# Side-chain changes in a nanobody against a YbaB/EbfC family protein

The surface covered by the nanobody comprised a largely charged helical face, a hydrophobic stretch of neighbouring strand and nearby loops on the target, a YbaB/EbfC DNA-binding family protein from Amycolatopsis. All structures and binding effects described here were predicted by computation, and none was measured.

Target sequence: MSYQDELYHLAREIDATVAAVEQAATGAARNRVTWMLPGELGSVTVTGAGELVDVSVDVAAMKDYSTASLSRQLLLGIQRAEETAARRFETAIAAVRDEERLV

Starting nanobody sequence: QVQLVESGGGLVQSGDSLRLSCTASGRTFSDLFMGWYRQAPGKRRELVADISISGIAIYADSVKGRFTISRDNTKDTVYLQMNSLKPEDTAVYYCNAQDVDELEDYWGKGTQVTVSS

Folding the sequences together gives this model.
Amino acid sequence: MSYQDELYHLAREIDATVAAVEQAATGAARNRVTWMLPGELGSVTVTGAGELVDVSVDVAAMKDYSTASLSRQLLLGIQRAEETAARRFETAIAAVRDEERLV
Amino acid sequence: QVQLVESGGGLVQSGDSLRLSCTASGRTFSDLFMGWYRQAPGKRRELVADISISGIAIYADSVKGRFTISRDNTKDTVYLQMNSLKPEDTAVYYCNAQDVDELEDYWGKGTQVTVSS
Repeated sequence: MSYQDELYHLAREIDATVAAVEQAATGAARNRVTWMLPGELGSVTVTGAGELVDVSVDVAAMKDYSTASLSRQLLLGIQRAEETAARRFETAIAAVRDEERLV
Repeated sequence: QVQLVESGGGLVQSGDSLRLSCTASGRTFSDLFMGWYRQAPGKRRELVADISISGIAIYADSVKGRFTISRDNTKDTVYLQMNSLKPEDTAVYYCNAQDVDELEDYWGKGTQVTVSS
């Protein structure tokens, strides 16, 4: 096998690995994560990339919350959803890296 | 199923400190969001402090600077260090957990904290 043949094979392996990682990242980013707020107050939905998509608050539950308490609960829900999305993204990338031998 | 067991409550004087503990079982602890809530008689349950799976803490304004939440993933335990306690901190304190893989949360049975003047 010539030196040029070895470089060609390496370049193709690198390209395939990059494509597999990019496809896994795109797939993970499209997944949505919905998190329930404690006490059934509602839910928060983010993308797999952590972008906020939706906030849903149960109107019946709102009557007993102050504005400050509600805001704190929403912050909590957004943070939980974003960390979950980040965890799932890392897991998806790690799975591709193990299969493709990325380090 | 996640089981949560609180401890460390009691009767103390204003200005005293207490440390609450909550031990979790039934799931991988590092995958649990953990929090402390409290409920005084005749009032709704309210957030006191939360600690995320990466260790980021959120506090209610009424306890900032006095209370500290922390977690020890080797002991499957979350702590609430309560300093400079006030009579308005009197409540049943509940541990809360939510697994990254589940939509529902779990609650402990609670531990009473009473702060006398």

Residues were numbered sequentially along each chain, without an antibody numbering scheme. In the starting complex, the binder's first two complementarity-determining regions (CDR1 and CDR2) lay along the target helix from Arg72 to Arg87. CDR3 met target Trp35, Met36 and Arg88, while the framework reached target Pro38, Asp64, Tyr65 and Arg72. A script chose the changes, and each variant was built from and compared with the parent, the best design up to that point.

## Phe33Met

Phe33Met in CDR1 was predicted to diminish binding and was discarded. The phenylalanine had rested against target Trp35, Arg80 and Glu83, between strand and helix. With methionine the binder could not be placed reliably, perhaps because a flexible chain substituted poorly for a flat ring.

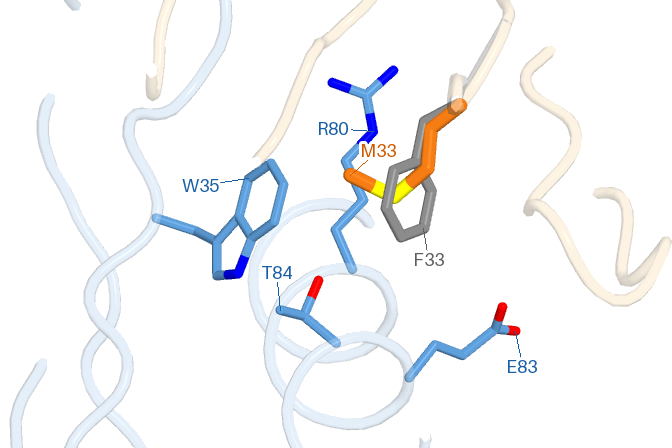
Phe33Met is overlaid on the parent's pose, with the old side chain gray, the new one orange and target Trp35, Arg80, Glu83 and Thr84 blue. Dashes in these pictures mark polar contacts in a single prediction; the text goes by what most predictions agree on, which may be fewer bonds.

## Phe33Tyr

Phe33Tyr was predicted to be beneficial, and this variant became the parent. The ring no longer lay against target Trp35 but stayed on Arg80 and Glu83, and it gained a hydrogen bond to Glu83. Tyrosine's hydroxyl is a good donor for a carboxylate, which probably explained the gain. Elsewhere, binder Tyr37 moved from target Pro38 to Tyr65 and Gln73.

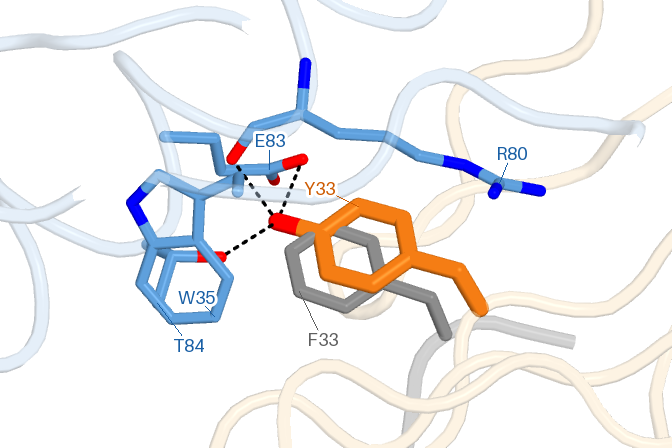
Phe33Tyr is shown with target Trp35, Arg80, Glu83 and Thr84.

## Tyr33Ile, Ile58Tyr and Val100Pro

Together, Tyr33Ile, Ile58Tyr and Val100Pro were predicted to be severely damaging and were dropped. In the parent, binder Tyr33 had bonded to target Glu83, binder Ile58 had touched target Leu76, and the binder's Val100 backbone had bonded to target Arg88. No dependable complex emerged. The lost hydroxyl, added bulk or proline's backbone constraint could each have contributed.

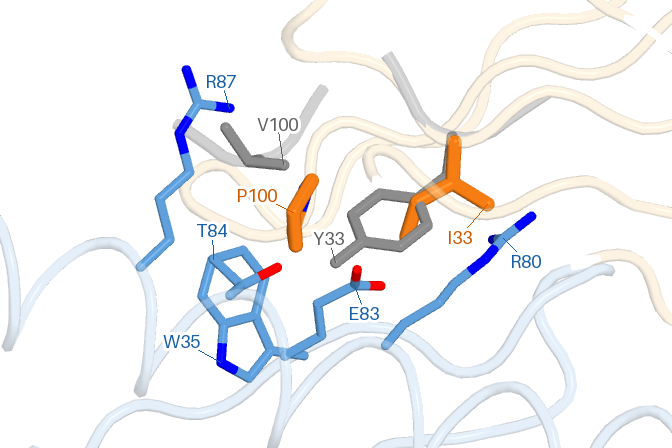
Tyr33Ile and Val100Pro are overlaid on the parent's pose near target Trp35, Arg80, Glu83 and Arg87.

## Leu103Gly and Asp105Glu

The CDR3 changes Leu103Gly and Asp105Glu were predicted to boost binding greatly, and both were carried forward. Binder Leu103 had leaned on target Thr34 and Trp35, whereas glycine only grazed Trp35 and Met36. Binder Glu105 traded contact with target Met36 for Pro38, kept a hydrogen bond to the Gly39 backbone and added one to the Glu40 backbone. The binder's Val100 and Asp101 backbones also gained bonds to target Arg87 and Arg88, although binder Asp31 lost its salt bridge to Arg87.

Glutamate's longer reach may have outweighed repulsion from target Glu40, and glycine may have let CDR3 settle differently. The two contributions were not separated.

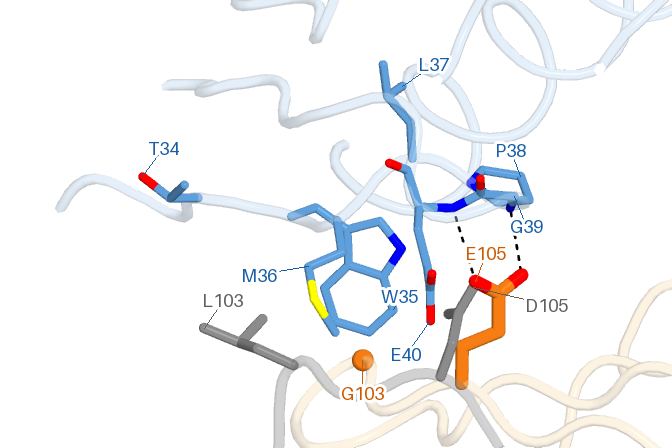
Asp105Glu and Leu103Gly are shown along target residues Thr34 to Glu40.

## Tyr59Arg, Asp99Gly and Glu105Arg

The variant carrying Tyr59Arg, Asp99Gly and Glu105Arg was far less likely to bind, by the model, and the parent was retained. The binder's Tyr59 backbone had bonded to target Arg72, and binder Asp99 had only brushed target Trp35. The new contacts were uncertain, but arginine at 105 could not accept hydrogen bonds as glutamate does, and arginine at 59 may have been repelled by target Arg72.

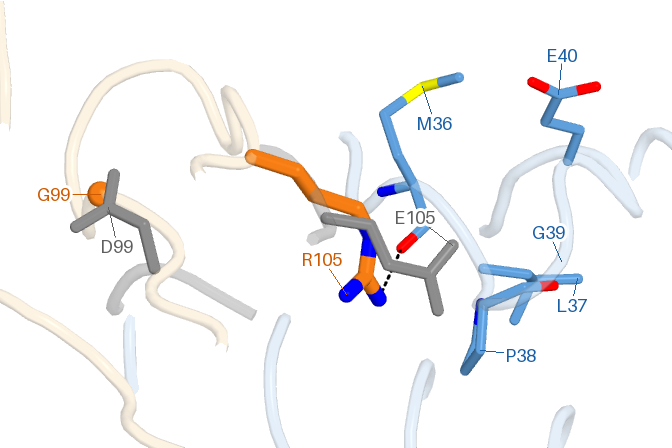
Glu105Arg and Asp99Gly are shown with target residues Met36 to Glu40.

## Ile58Lys, Glu104Ile and Glu105Gly

Ile58Lys, Glu104Ile and Glu105Gly were predicted to be strongly deleterious as a set and were not kept. No trustworthy binding mode was found. Binder Glu104 had made only marginal contact with target Met36, so likelier causes were the removal of the loop-binding side chain at 105 and a charge where Ile58 had met target Leu76.

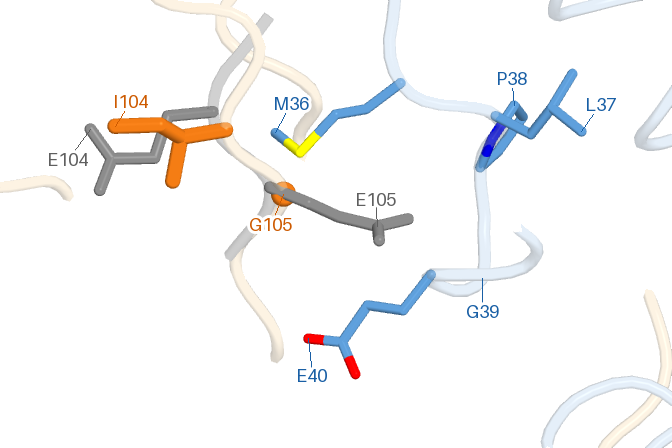
Glu105Gly and Glu104Ile are superimposed on the parent's pose beside target residues Met36 to Glu40.

## Tyr33Phe and Glu105Asp

The reversions Tyr33Phe and Glu105Asp were predicted to diminish binding sharply and were rejected. Binder Phe33 regained contact with target Trp35 but could not hydrogen-bond to Glu83. The shorter Asp105 held only the target's Gly39 backbone, losing Pro38 and Glu40. Restored bonds from binder Asp31 to target Arg87, and from binder Ser52 and Ser54 to target Glu83, apparently did not compensate. Gly103, the only remaining difference from the start, was thus insufficient to preserve the parent's predicted advantage.

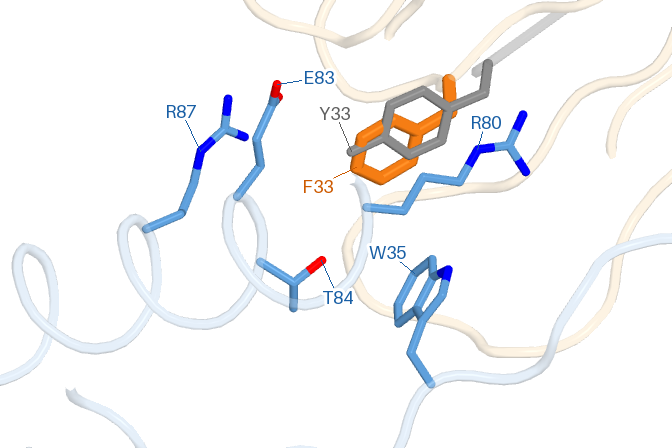
Tyr33Phe is shown with target Trp35, Arg80, Glu83 and Arg87.

## Tyr33Arg and Asp101Tyr

Pairing Tyr33Arg with Asp101Tyr was predicted to be highly damaging, so the parent stood. The variant's position on the target was unresolved. Arginine would have put a positive charge where the ring had lain on target Arg80. Binder Asp101 had bonded to target Arg88 through its backbone, but its negative charge may also have suited that basic neighbourhood.

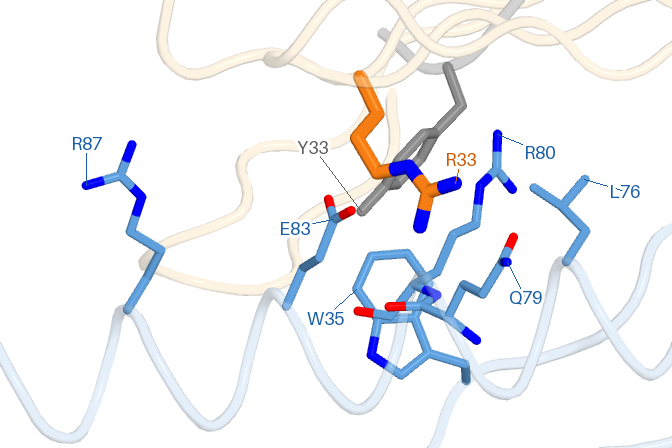
Tyr33Arg is shown among target Trp35, Leu76, Arg80 and Glu83.

## Tyr59Leu and Gly103Pro

With Tyr59Leu and Gly103Pro, the nanobody was less likely to bind, by the model, and neither change was kept. Binder position 59 lost its backbone hydrogen bond to target Arg72, while proline, like glycine, only skimmed the target strand. Hydrogen bonds from binder Gln98, Val100 and Asp101 to target Trp35, Arg87 and Arg88, respectively, also disappeared, although the salt bridge from binder Asp31 to target Arg87 returned. Proline's rigidity may have reshaped CDR3.

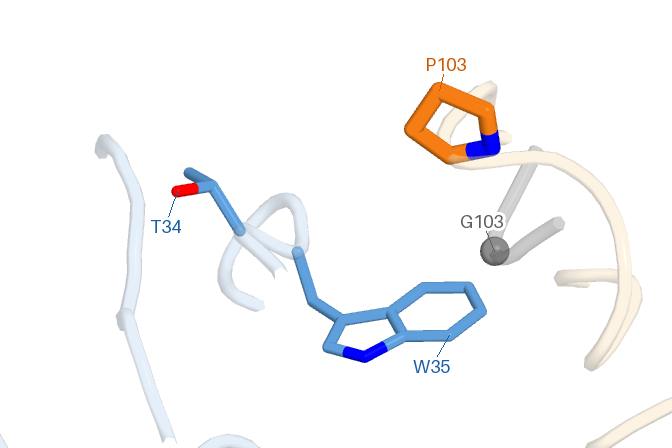
Gly103Pro is shown beside target Thr34 and Trp35.

## Tyr33Glu, Val100Glu and Glu105Lys

The combination of Tyr33Glu, Val100Glu and Glu105Lys was predicted to diminish binding greatly and was set aside. It gave no credible complex. Glutamate at 33 would have faced the like charge of target Glu83, and lysine at 105 could not accept bonds from the target loop's backbone. Binder Val100 had bonded to target Arg87 through its main chain, leaving the effect of that change unclear.

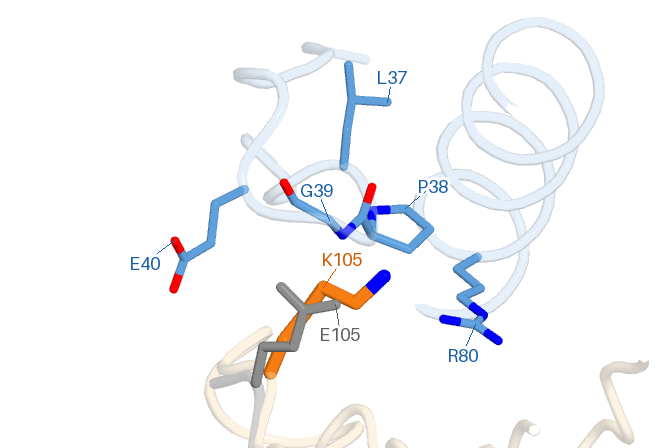
Glu105Lys is overlaid on the parent's pose near target Pro38, Gly39 and Glu40.

## Tyr33Glu, Asp50Arg and Gly103Pro

Tyr33Glu, Asp50Arg and Gly103Pro were jointly predicted to be very deleterious and were discarded. Binder Asp50 had touched target Leu76 and formed a salt bridge with Arg80, so arginine could have turned attraction into repulsion. Without a reliable structure, this could not be distinguished from losing the ring at 33 or stiffening CDR3.

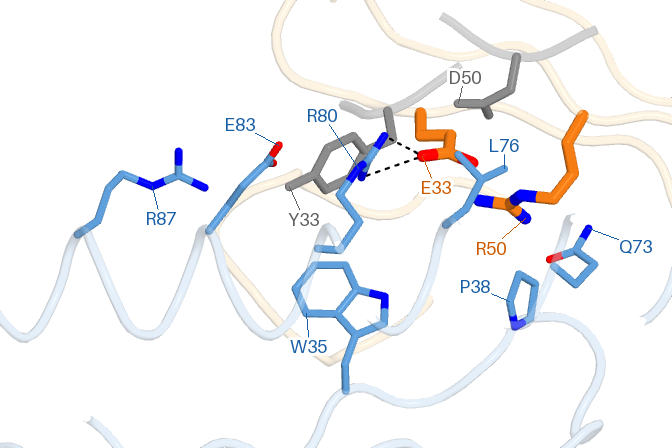
Tyr33Glu and Asp50Arg are shown with target Trp35, Leu76, Arg80 and Glu83.

## Tyr33Gln

Tyr33Gln alone made the nanobody much less likely to bind, by the model, and tyrosine was retained. The variant had no well-defined placement. Glutamine could in principle donate a hydrogen bond to target Glu83, so the result suggested that the ring lying against target Arg80 mattered as well.

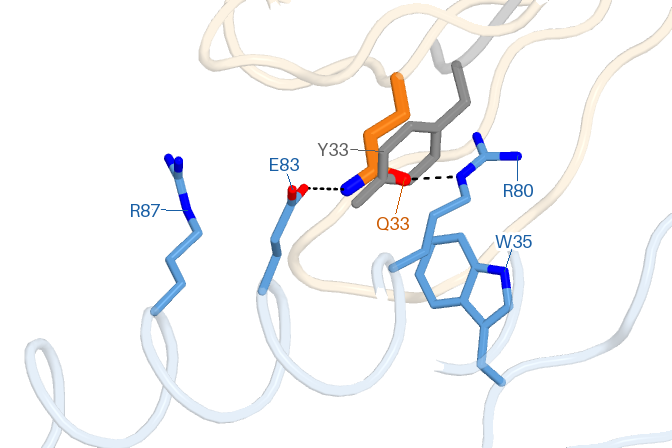
Tyr33Gln is shown with target Trp35, Arg80, Glu83 and Arg87.

## Tyr33Trp, Asp101Tyr and Glu105Arg

Introducing Tyr33Trp, Asp101Tyr and Glu105Arg was predicted to be severely damaging, and the parent was unchanged. New contacts could not be assigned. Tryptophan, though aromatic, may have been too large to reproduce tyrosine's fit on target Arg80 and Glu83. The loss of two CDR3 carboxylates, one of which had held the target loop, was an equally plausible cause.

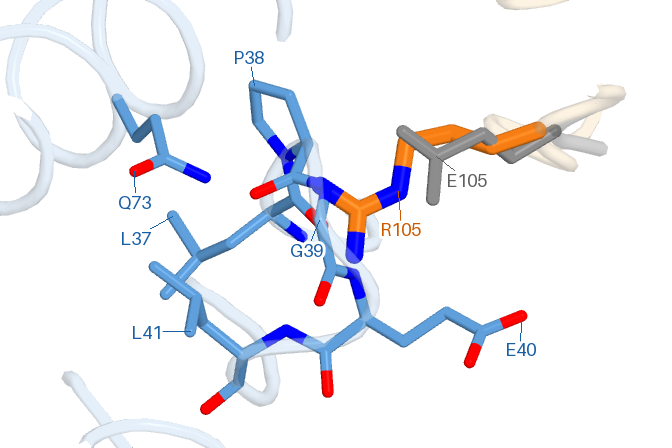
Glu105Arg is superimposed on the parent's pose near target residues Leu37 to Leu41 and Gln73.

## Ile58Trp, Asp99Tyr and Glu102Asp

Together, Ile58Trp, Asp99Tyr and Glu102Asp were predicted to be advantageous, and all three entered the parent. Whereas binder Ile58 had contacted target Leu76, tryptophan lay against target Arg72, possibly in a cation–π interaction. Binder Leu47 also came against Arg72, and binder Asp50 switched its salt bridge from target Arg80 to Arg72, while binder Tyr59 and Asp61 lost their bonds to that arginine.

Binder positions 99 and 102 made only glancing contact with target Trp35 before and after. The rearrangement around target Arg72 was therefore the likeliest explanation, although no variant isolated Ile58Trp.

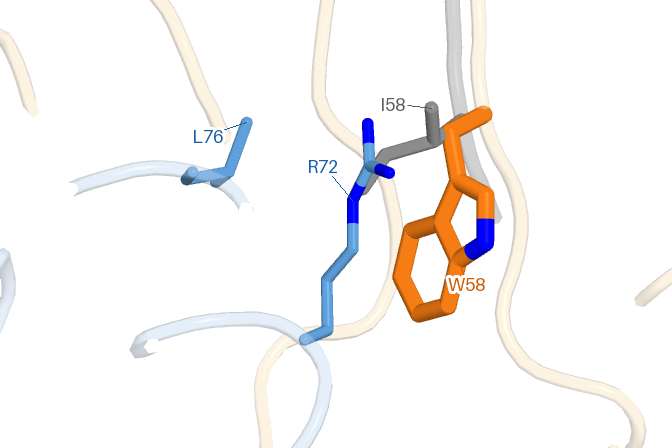
Ile58Trp is shown with target Arg72 and Leu76.

## Ala57Ile

Ala57Ile in CDR2 was predicted to be roughly neutral and was not adopted. Neither side chain made lasting contact with the target, which probably explained why the extra bulk mattered little.

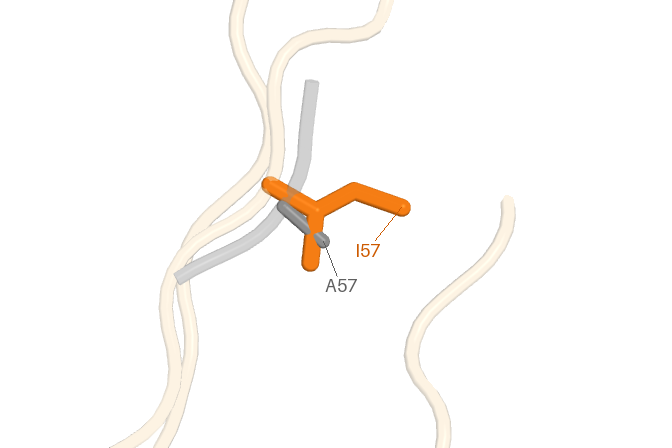
Ala57Ile is shown with no target residue near enough to be drawn.

## Asp50Gln and Gly103Met

Asp50Gln with Gly103Met was predicted to diminish binding steeply, and both were dropped. No convincing bound arrangement was obtained. Neutral glutamine could not preserve the salt bridge from binder Asp50 to target Arg72, and methionine may have crowded or constrained CDR3 near target Trp35 and Met36.

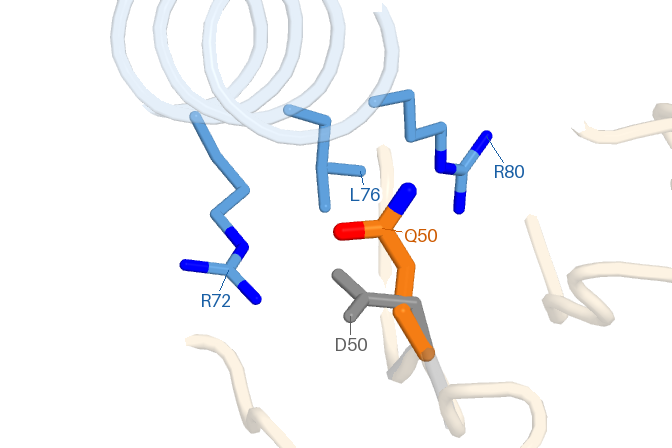
Asp50Gln is overlaid on the parent's pose with target Arg72, Leu76 and Arg80.

## The resulting design and the target's preferences

The best design carried Phe33Tyr, Ile58Trp, Asp99Tyr, Glu102Asp, Leu103Gly and Asp105Glu. It was far more likely to bind than the starting nanobody, by the model, and its interface was predicted with confidence.

Final nanobody sequence: QVQLVESGGGLVQSGDSLRLSCTASGRTFSDLYMGWYRQAPGKRRELVADISISGIAWYADSVKGRFTISRDNTKDTVYLQMNSLKPEDTAVYYCNAQYVDDGEEYWGKGTQVTVSS

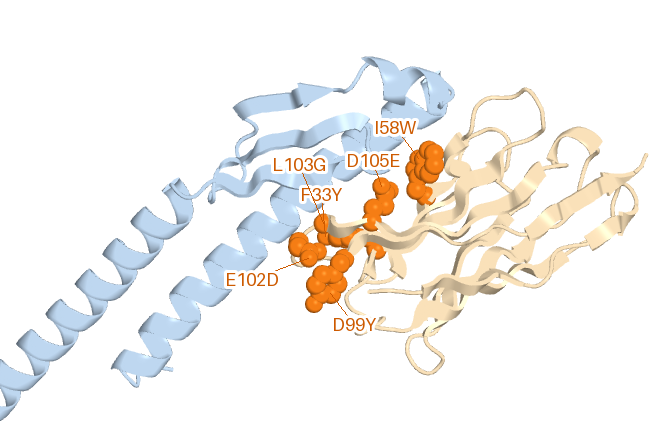
The whole final complex is shown with the target pale blue, the binder pale orange and the side chains that differ from the start as orange spheres.

Along the target helix, the predictions favored aromatic rings against arginines, supported by polar bonds. The clearest case was tyrosine at binder position 33, which covered target Arg80 and hydrogen-bonded to Glu83. Tryptophan at 58 and aspartate at 50 appeared to suit target Arg72. In CDR3, the predictions favored glutamate at 105, long enough to reach the backbone of target Gly39 and Glu40, together with a small, flexible residue at 103. Of these preferences, only that at 33 was established by single changes.

Unchanged binder residues carried the rest of the interface. Gln98 linked target Trp35, Met36 and Arg80, and the Val100 and Asp101 backbones bonded to target Thr84 and Arg88. Framework Tyr37, Arg44, Arg45 and Leu47 covered target residues between Lys63 and Gln73.

The predictions disfavored non-aromatic residues at 33. With less certainty, because the changes came in groups, they also argued against basic or shortened side chains at 105, removal of the negative charge at 50 or 101, and proline or bulky residues at 103.